Interviewer: What surface does the binder cover?

Designer: The target is a CSD domain-containing protein, and our antibody Fv is modelled against a face of its strands, rich in phenylalanine and bordered by charged loops and a short helix. All structures and binding outcomes here are computed, not measured.

Interviewer: The target sequence is MPRGTVKWFNENKGFGFIQQEDGPDVFAHFSEISGEGFKTLAEGDEVEFDIVEGDKGPKATNVVKVG

The starting design, numbered sequentially along each chain, is VH: QVQLVQSGAEVKKPGASVKVSCKAFGYTSTYYYIHWVRQAPGQGLEWVGWISPDTGVTNYAQKFQGRVTMTRDTSISTAYMELSRLRSDDTAVYYCARRELLDEEVIIWGQGTMVTVSS VL: DIQMTQSPSSVSASVGDRVTIACRASESVDDDLNWYQQRPGKAPQLLIYAATNLPSGVPSRFSGSGSGTDFTLTINSLQPEDFATYYCQQHDVRGSTFGGGTKLEIK

Folding the sequences together gives this model.
Amino acid sequence: MPRGTVKWFNENKGFGFIQQEDGPDVFAHFSEISGEGFKTLAEGDEVEFDIVEGDKGPKATNVVKVG
Amino acid sequence: QVQLVQSGAEVKKPGASVKVSCKAFGYTSTYYYIHWVRQAPGQGLEWVGWISPDTGVTNYAQKFQGRVTMTRDTSISTAYMELSRLRSDDTAVYYCARRELLDEEVIIWGQGTMVTVSS
Amino acid sequence: DIQMTQSPSSVSASVGDRVTIACRASESVDDDLNWYQQRPGKAPQLLIYAATNLPSGVPSRFSGSGSGTDFTLTINSLQPEDFATYYCQQHDVRGSTFGGGTKLEIK
Repeated sequence: MPRGTVKWFNENKGFGFIQQEDGPDVFAHFSEISGEGFKTLAEGDEVEFDIVEGDKGPKATNVVKVG
Repeated sequence: QVQLVQSGAEVKKPGASVKVSCKAFGYTSTYYYIHWVRQAPGQGLEWVGWISPDTGVTNYAQKFQGRVTMTRDTSISTAYMELSRLRSDDTAVYYCARRELLDEEVIIWGQGTMVTVSS
Repeated sequence: DIQMTQSPSSVSASVGDRVTIACRASESVDDDLNWYQQRPGKAPQLLIYAATNLPSGVPSRFSGSGSGTDFTLTINSLQPEDFATYYCQQHDVRGSTFGGGTKLEIK
């Protein structure tokens, strides 16, 4: 699974971006984050995820915090 | 350009259910919510909830929790709102609205669906 | 739930006037505040997003200001097409609340 670092995440809007080591930033919606309840990420979180192509660029699915 | 077309007016009796559809025409995006907003005659706007068509995840206003169900059928680009156990004060125009996540200035409204609940 | 208090509930004004409409949130909503214009029998139209931003195609006589709890919509030099009802909306992923509306009527 690709790995990345959360670049930023806006809890009020429910989305953010994951920075990859090699490649473009990846869109992440809160509904793709593993866990219960309202899910969120923090800047600097290390994550694993799958990438799918969206109409406005790559987006993450199955996002899991690691470490 | 995206256009939202809603199902036609409905007349229901108290205790019944209504299901309103909202079909999208034009470009398909995976980065949006479909919101439902209602407006009773002569009254203000009231948010009912949203659905993410991509994931099917929903979020409902507390007032409608337990009575509203939002679904979608991605194969026909259609979102649905079903409201059960109707009361006369559910009489309203029900709007769907598509709000882009990455472009905050873009919101597209359906034409509205009048739902009348009368005994 | 966040409460949105909009004032005044109605305004009577003339073409050319400057009109100011206020919206107060019961708790801070940062800049997650939209303004809508609604003409009778029509769906609402986005007028201002993120408290201060003017969408493409919206006339520059409209402006929004504020952050946190206190927000203002200003219409400079009122035009005949501006006679409508205006709503503020707090919005985030966890929910949304509209203000009660301000009806702008011709004097």

Round one makes D to G at heavy position 54 and V to I at light position 93. What happens?

Designer: The ranking hardly moves, so the start remains the working design. Neither version has a reliable pose, leaving no contacts to interpret.

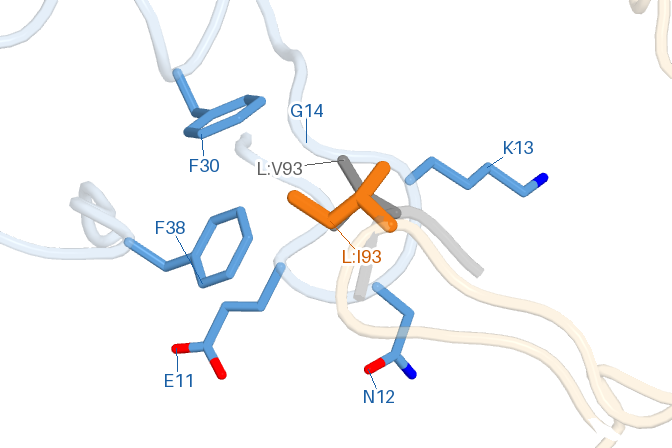
V to I at light position 93 near target N12, F30 and F38, with the old side chain gray, the new orange and target residues blue. In every panel, a dashed line is a polar contact in that particular model; the description keeps to bonds found in a majority of the models.

Interviewer: And Y to E at heavy position 31, in CDR-H1?

Designer: It ranks worse and is dropped. An aromatic ring gives way to an acid, but without a dependable pose the cause is unclear.

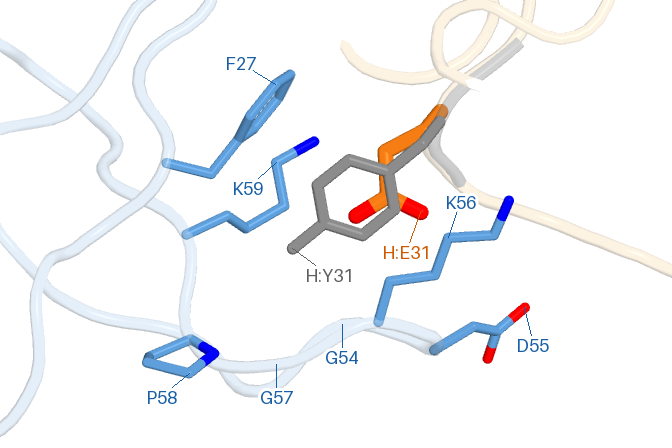
Y to E at heavy position 31, near target F27, D55 and K56.

Interviewer: What about S to D at heavy position 52 with T to R at heavy position 55, in CDR-H2?

Designer: Predicted affinity increases greatly, and this becomes the working design. A credible pose appears, with heavy R55 lying against target H29 and hydrogen bonding to it, despite the like charge of target K59 nearby. Heavy D52 grazes the same histidine. Arginine's reach may help, though this round cannot divide the credit.

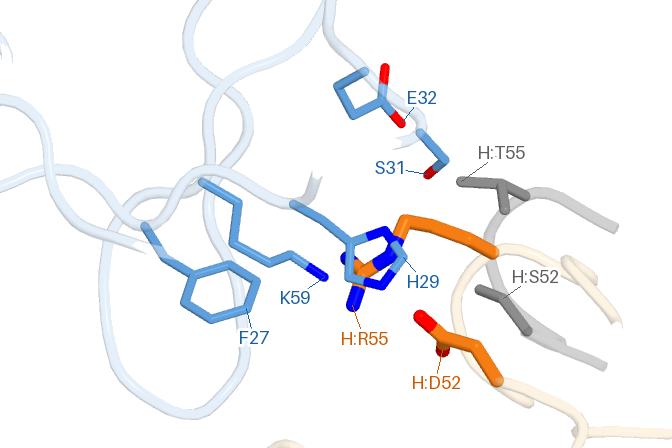
S to D at heavy position 52 and T to R at heavy position 55, near target H29 and K59.

Interviewer: Next, S to Y at heavy position 29 with D to S at heavy position 52?

Designer: The pair ranks far worse and is discarded. Heavy Y29 rests on target K56, which serine only brushed, but heavy S52 makes no lasting contact, and heavy R55 leaves target H29 for a salt bridge with target E32. Perhaps the aspartate helps orient the arginine.

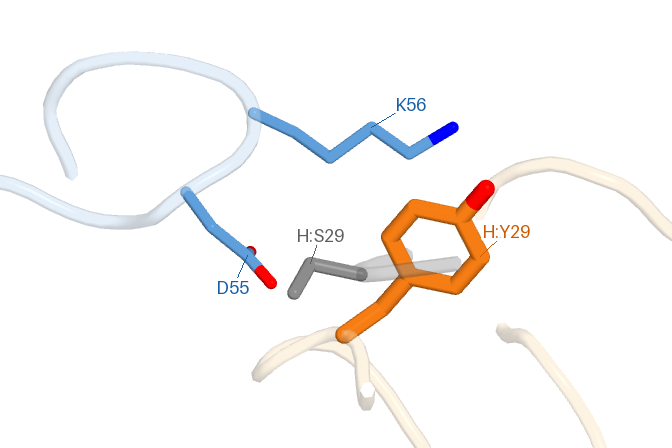
S to Y at heavy position 29, beside target D55 and K56.

Interviewer: What does R to T at heavy position 55 do alone?

Designer: By the model, the design is far less likely to bind. The hydrogen bond and packing with target H29 go, and the whole pose becomes uncertain. Heavy D52 is not enough without the arginine, which stays.

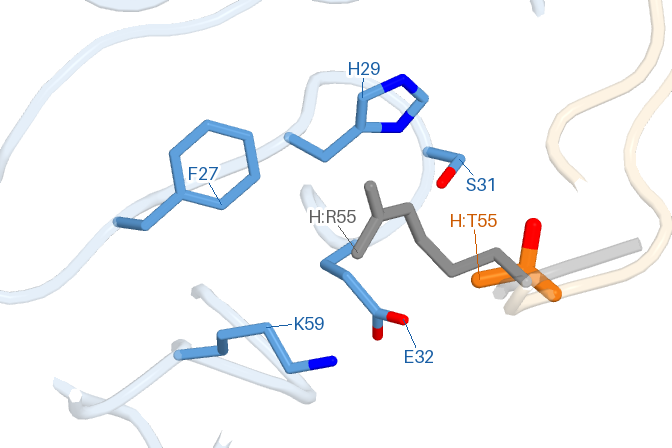
R to T at heavy position 55, laid onto the earlier pose near target H29 and K59.

Interviewer: And that same edit with L to F at heavy position 102, in CDR-H3?

Designer: It also ranks far worse, with no trustworthy pose. Heavy L102 sits against target F15 and F17 in the working design. Losing the arginine could explain the drop, so we learn little about phenylalanine.

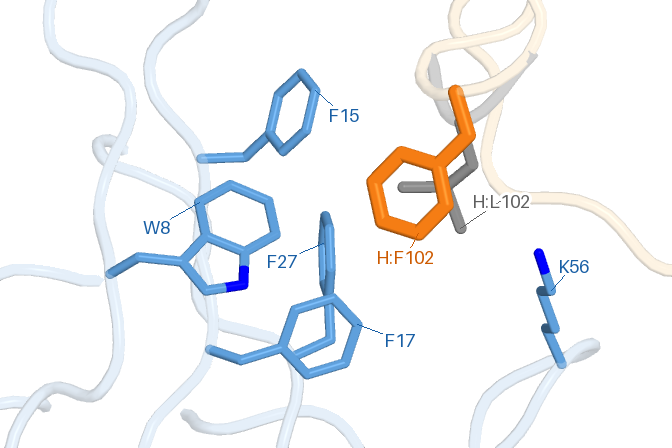
L to F at heavy position 102, near target F15 and F17.

Interviewer: Suppose R to T at heavy position 55 comes with D to N at light position 92?

Designer: Predicted affinity again decreases sharply, and neither edit is kept. Light D92 lies against target N12 beforehand, but the variant cannot be placed reliably. Asparagine does not make up for the missing arginine.

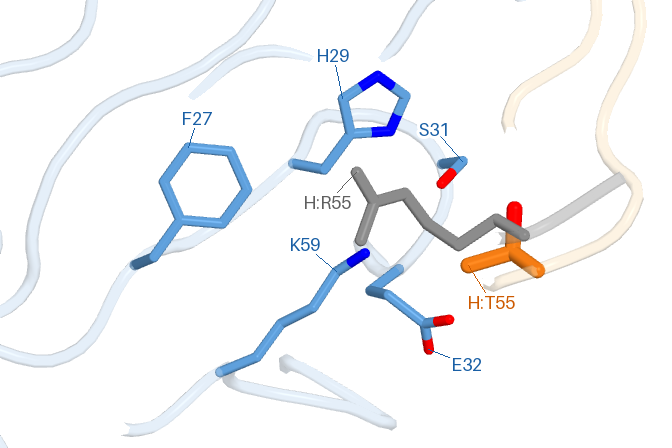
R to T at heavy position 55, near target H29, E32 and K59.

Interviewer: How about S to N at heavy position 29 and Y to T at heavy position 33?

Designer: The ranking is about level, so the working design stands. Heavy N29 settles against target K56, while heavy positions 33 and 55 lose their hydrogen bonds to target H29. The gain may offset the losses, or those bonds may matter little here.

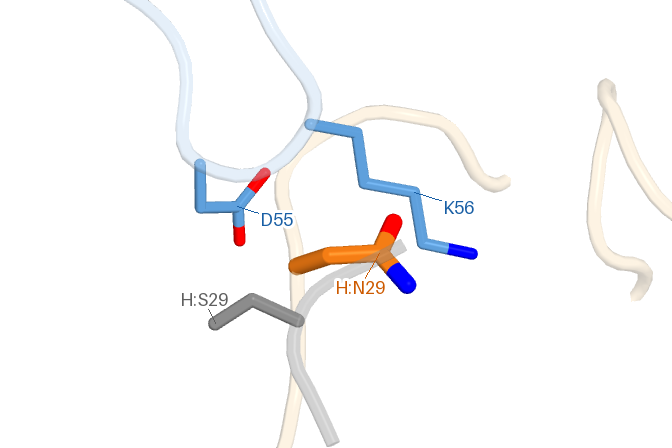
S to N at heavy position 29, beside target D55 and K56.

Interviewer: Then R to E at heavy position 99 with H to L at light position 91?

Designer: These are predicted to stabilize the complex, and both carry forward. Neither old residue touches the target consistently. Now heavy E99 forms a salt bridge with target K13, replacing one from heavy E104, and light L91 skims that lysine. Heavy Y33 gains a hydrogen bond to the lysine's backbone and heavy D52 one to target H29, though light R94 loses its bond to the backbone of target E11. An acid plausibly suits the lysine better than arginine does, but neither edit is tested alone.

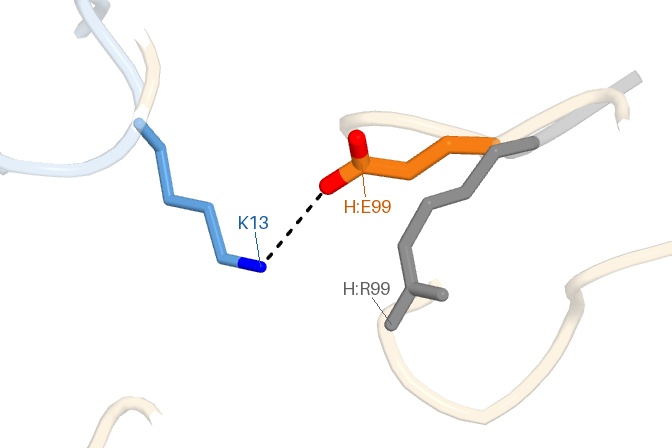
R to E at heavy position 99, beside target K13.

Interviewer: What follows from Y to K at heavy position 31 and V to N at heavy position 57?

Designer: A far worse ranking, with no dependable pose, so both are dropped. Heavy Y31 nestles among target F27, D55, K56 and K59 and hydrogen bonds to the backbone of target G57, whereas heavy V57 only brushes target F30 and S31. Swapping a ring for a positive charge among lysines is the likelier cause.

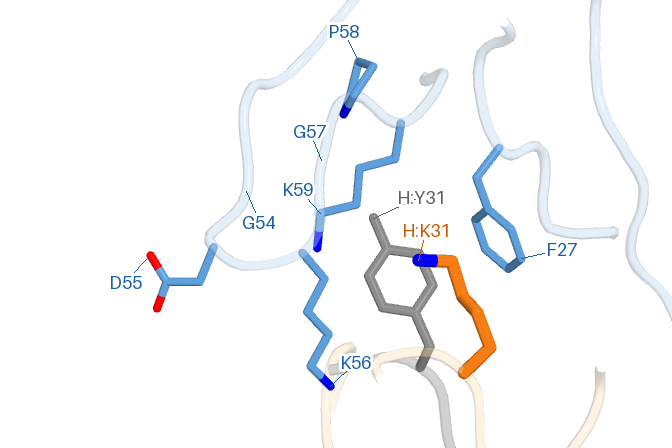
Y to K at heavy position 31, near target F27, K56 and K59.

Interviewer: And R to S at light position 94, in CDR-L3?

Designer: That is predicted to destabilize the complex severely, so arginine stays. Light R94 hydrogen bonds to target N12 and lies against target F38, and serine seems too short for either. Heavy N59 loses contact with that phenylalanine too.

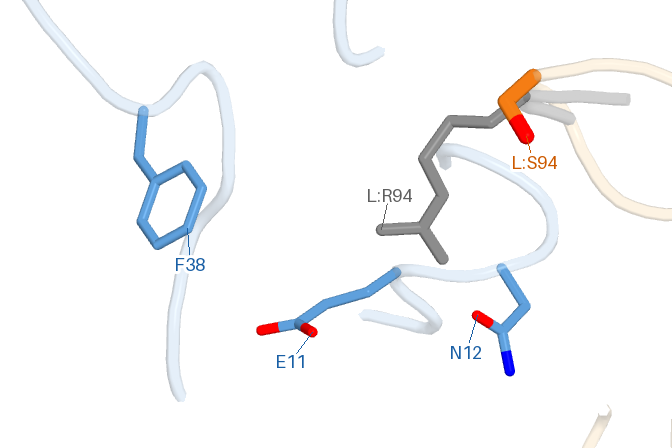
R to S at light position 94, near target E11, N12 and F38.

Interviewer: What about D to N at light position 32, in CDR-L1?

Designer: Predicted affinity increases, and the edit joins the working design. Both side chains touch and hydrogen bond to target N12, so the difference may lie nearby. Light D92 gains a hydrogen bond to that asparagine, and light R94 shifts its bond from there to the backbone of target E11. Removing a negative charge may let the neighbouring acid settle in.

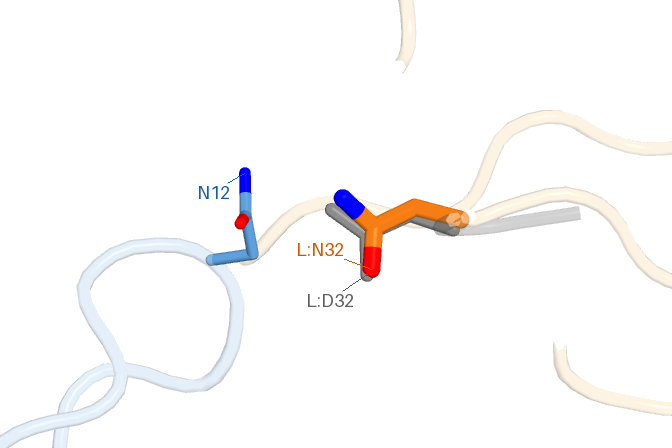
D to N at light position 32, beside target N12.

Interviewer: Next, Y to I at heavy position 31 with D to Q at heavy position 52?

Designer: This ranks worse and is set aside. Heavy I31 keeps much of tyrosine's packing but loses target D55 and the bond to target G57. Heavy Q52 touches target H29 without hydrogen bonding, and heavy R55 again turns to target E32, supporting the idea that aspartate orients it.

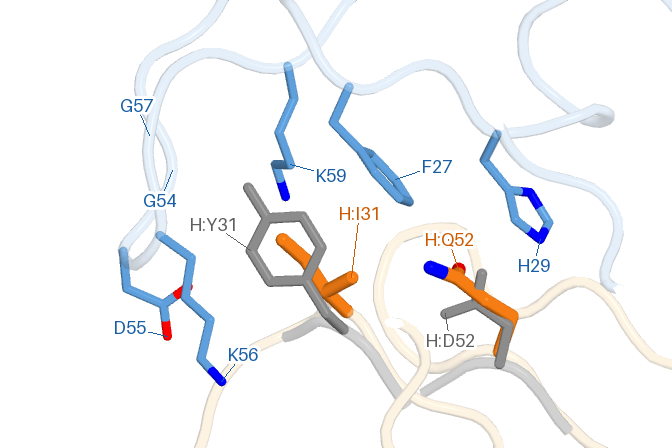
Y to I at heavy position 31 and D to Q at heavy position 52, near target F27, H29 and K56.

Interviewer: And Y to L at heavy position 31 with V to W at light position 93?

Designer: The model makes binding far less likely and finds no reliable pose, so neither is kept. Light V93 fits among target N12, K13, G14, F30 and F38, bonding backbone to backbone with that asparagine. Tryptophan may be too bulky there, but the lost tyrosine could also be responsible.

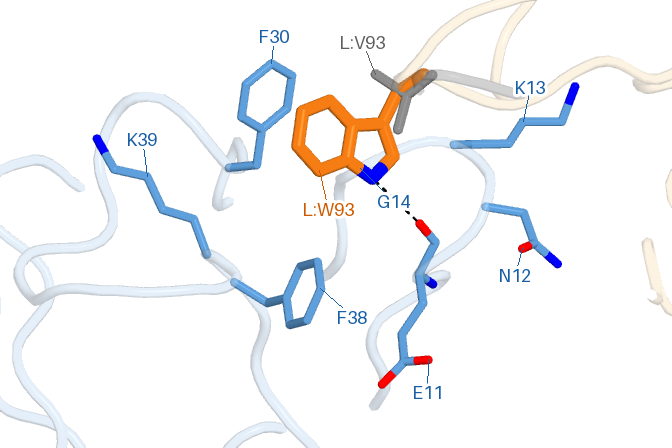
V to W at light position 93, near target N12, F30 and F38.

Interviewer: What of Y to K at heavy position 33 and L to W at heavy position 102?

Designer: Predicted affinity decreases steeply. Heavy W102 keeps leucine's partners and adds target F27 and K56, but heavy K33 merely grazes target K13, giving up tyrosine's hydrogen bonds to that backbone and to target H29. Heavy R55 and light N32 lose hydrogen bonds too. Since threonine at heavy position 33 is tolerated in an earlier pair, the new charge or tryptophan's bulk may be at fault.

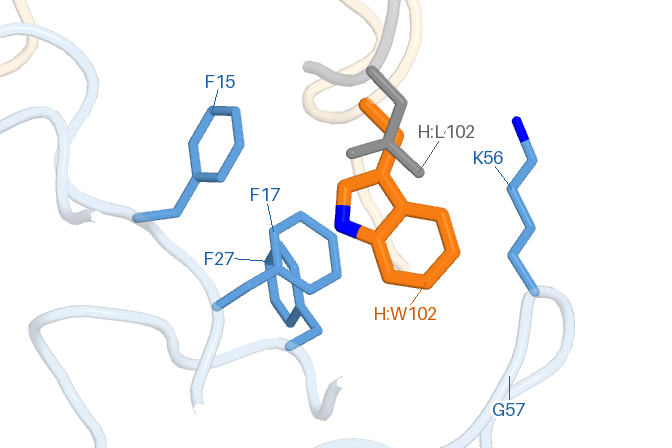
L to W at heavy position 102, near target F15, F17, F27 and K56.

Interviewer: Which design is best overall?

Designer: The one with heavy D52, R55 and E99 and light N32 and L91, which ranks far better than the start and has a confidently predicted interface: VH: QVQLVQSGAEVKKPGASVKVSCKAFGYTSTYYYIHWVRQAPGQGLEWVGWIDPDRGVTNYAQKFQGRVTMTRDTSISTAYMELSRLRSDDTAVYYCAREELLDEEVIIWGQGTMVTVSS VL: DIQMTQSPSSVSASVGDRVTIACRASESVDDNLNWYQQRPGKAPQLLIYAATNLPSGVPSRFSGSGSGTDFTLTINSLQPEDFATYYCQQLDVRGSTFGGGTKLEIK

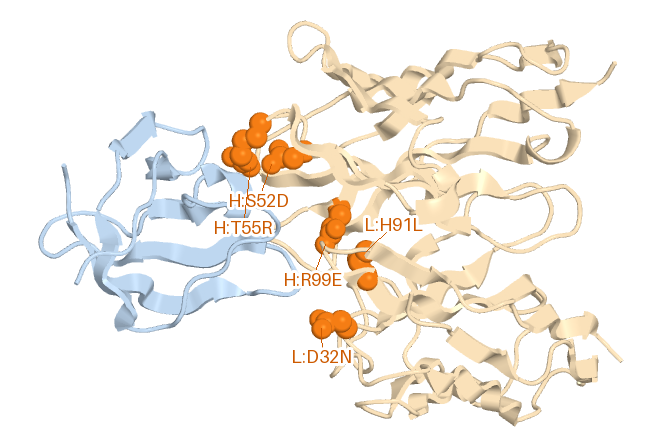
The whole complex, with the target pale blue, the binder pale orange and side chains that differ from the start as orange spheres.

Interviewer: So what does this target want from a binder?

Designer: Single edits give the clearest evidence. The predictions favor arginine at heavy position 55 against target H29, arginine at light position 94 against target F38, and a neutral amide at light position 32 beside target N12. They also favor tyrosine at heavy position 31, between target F27 and the loop bearing target K56.

Less certainly, from paired edits, they favor aspartate at heavy position 52, an acid at heavy position 99 facing target K13, and modest aliphatic side chains at light position 93 and heavy position 102 against the target's phenylalanines. They argue against shortening either arginine or charging heavy position 31 and, more tentatively, against lysine at heavy position 33 or tryptophan at those aliphatic sites.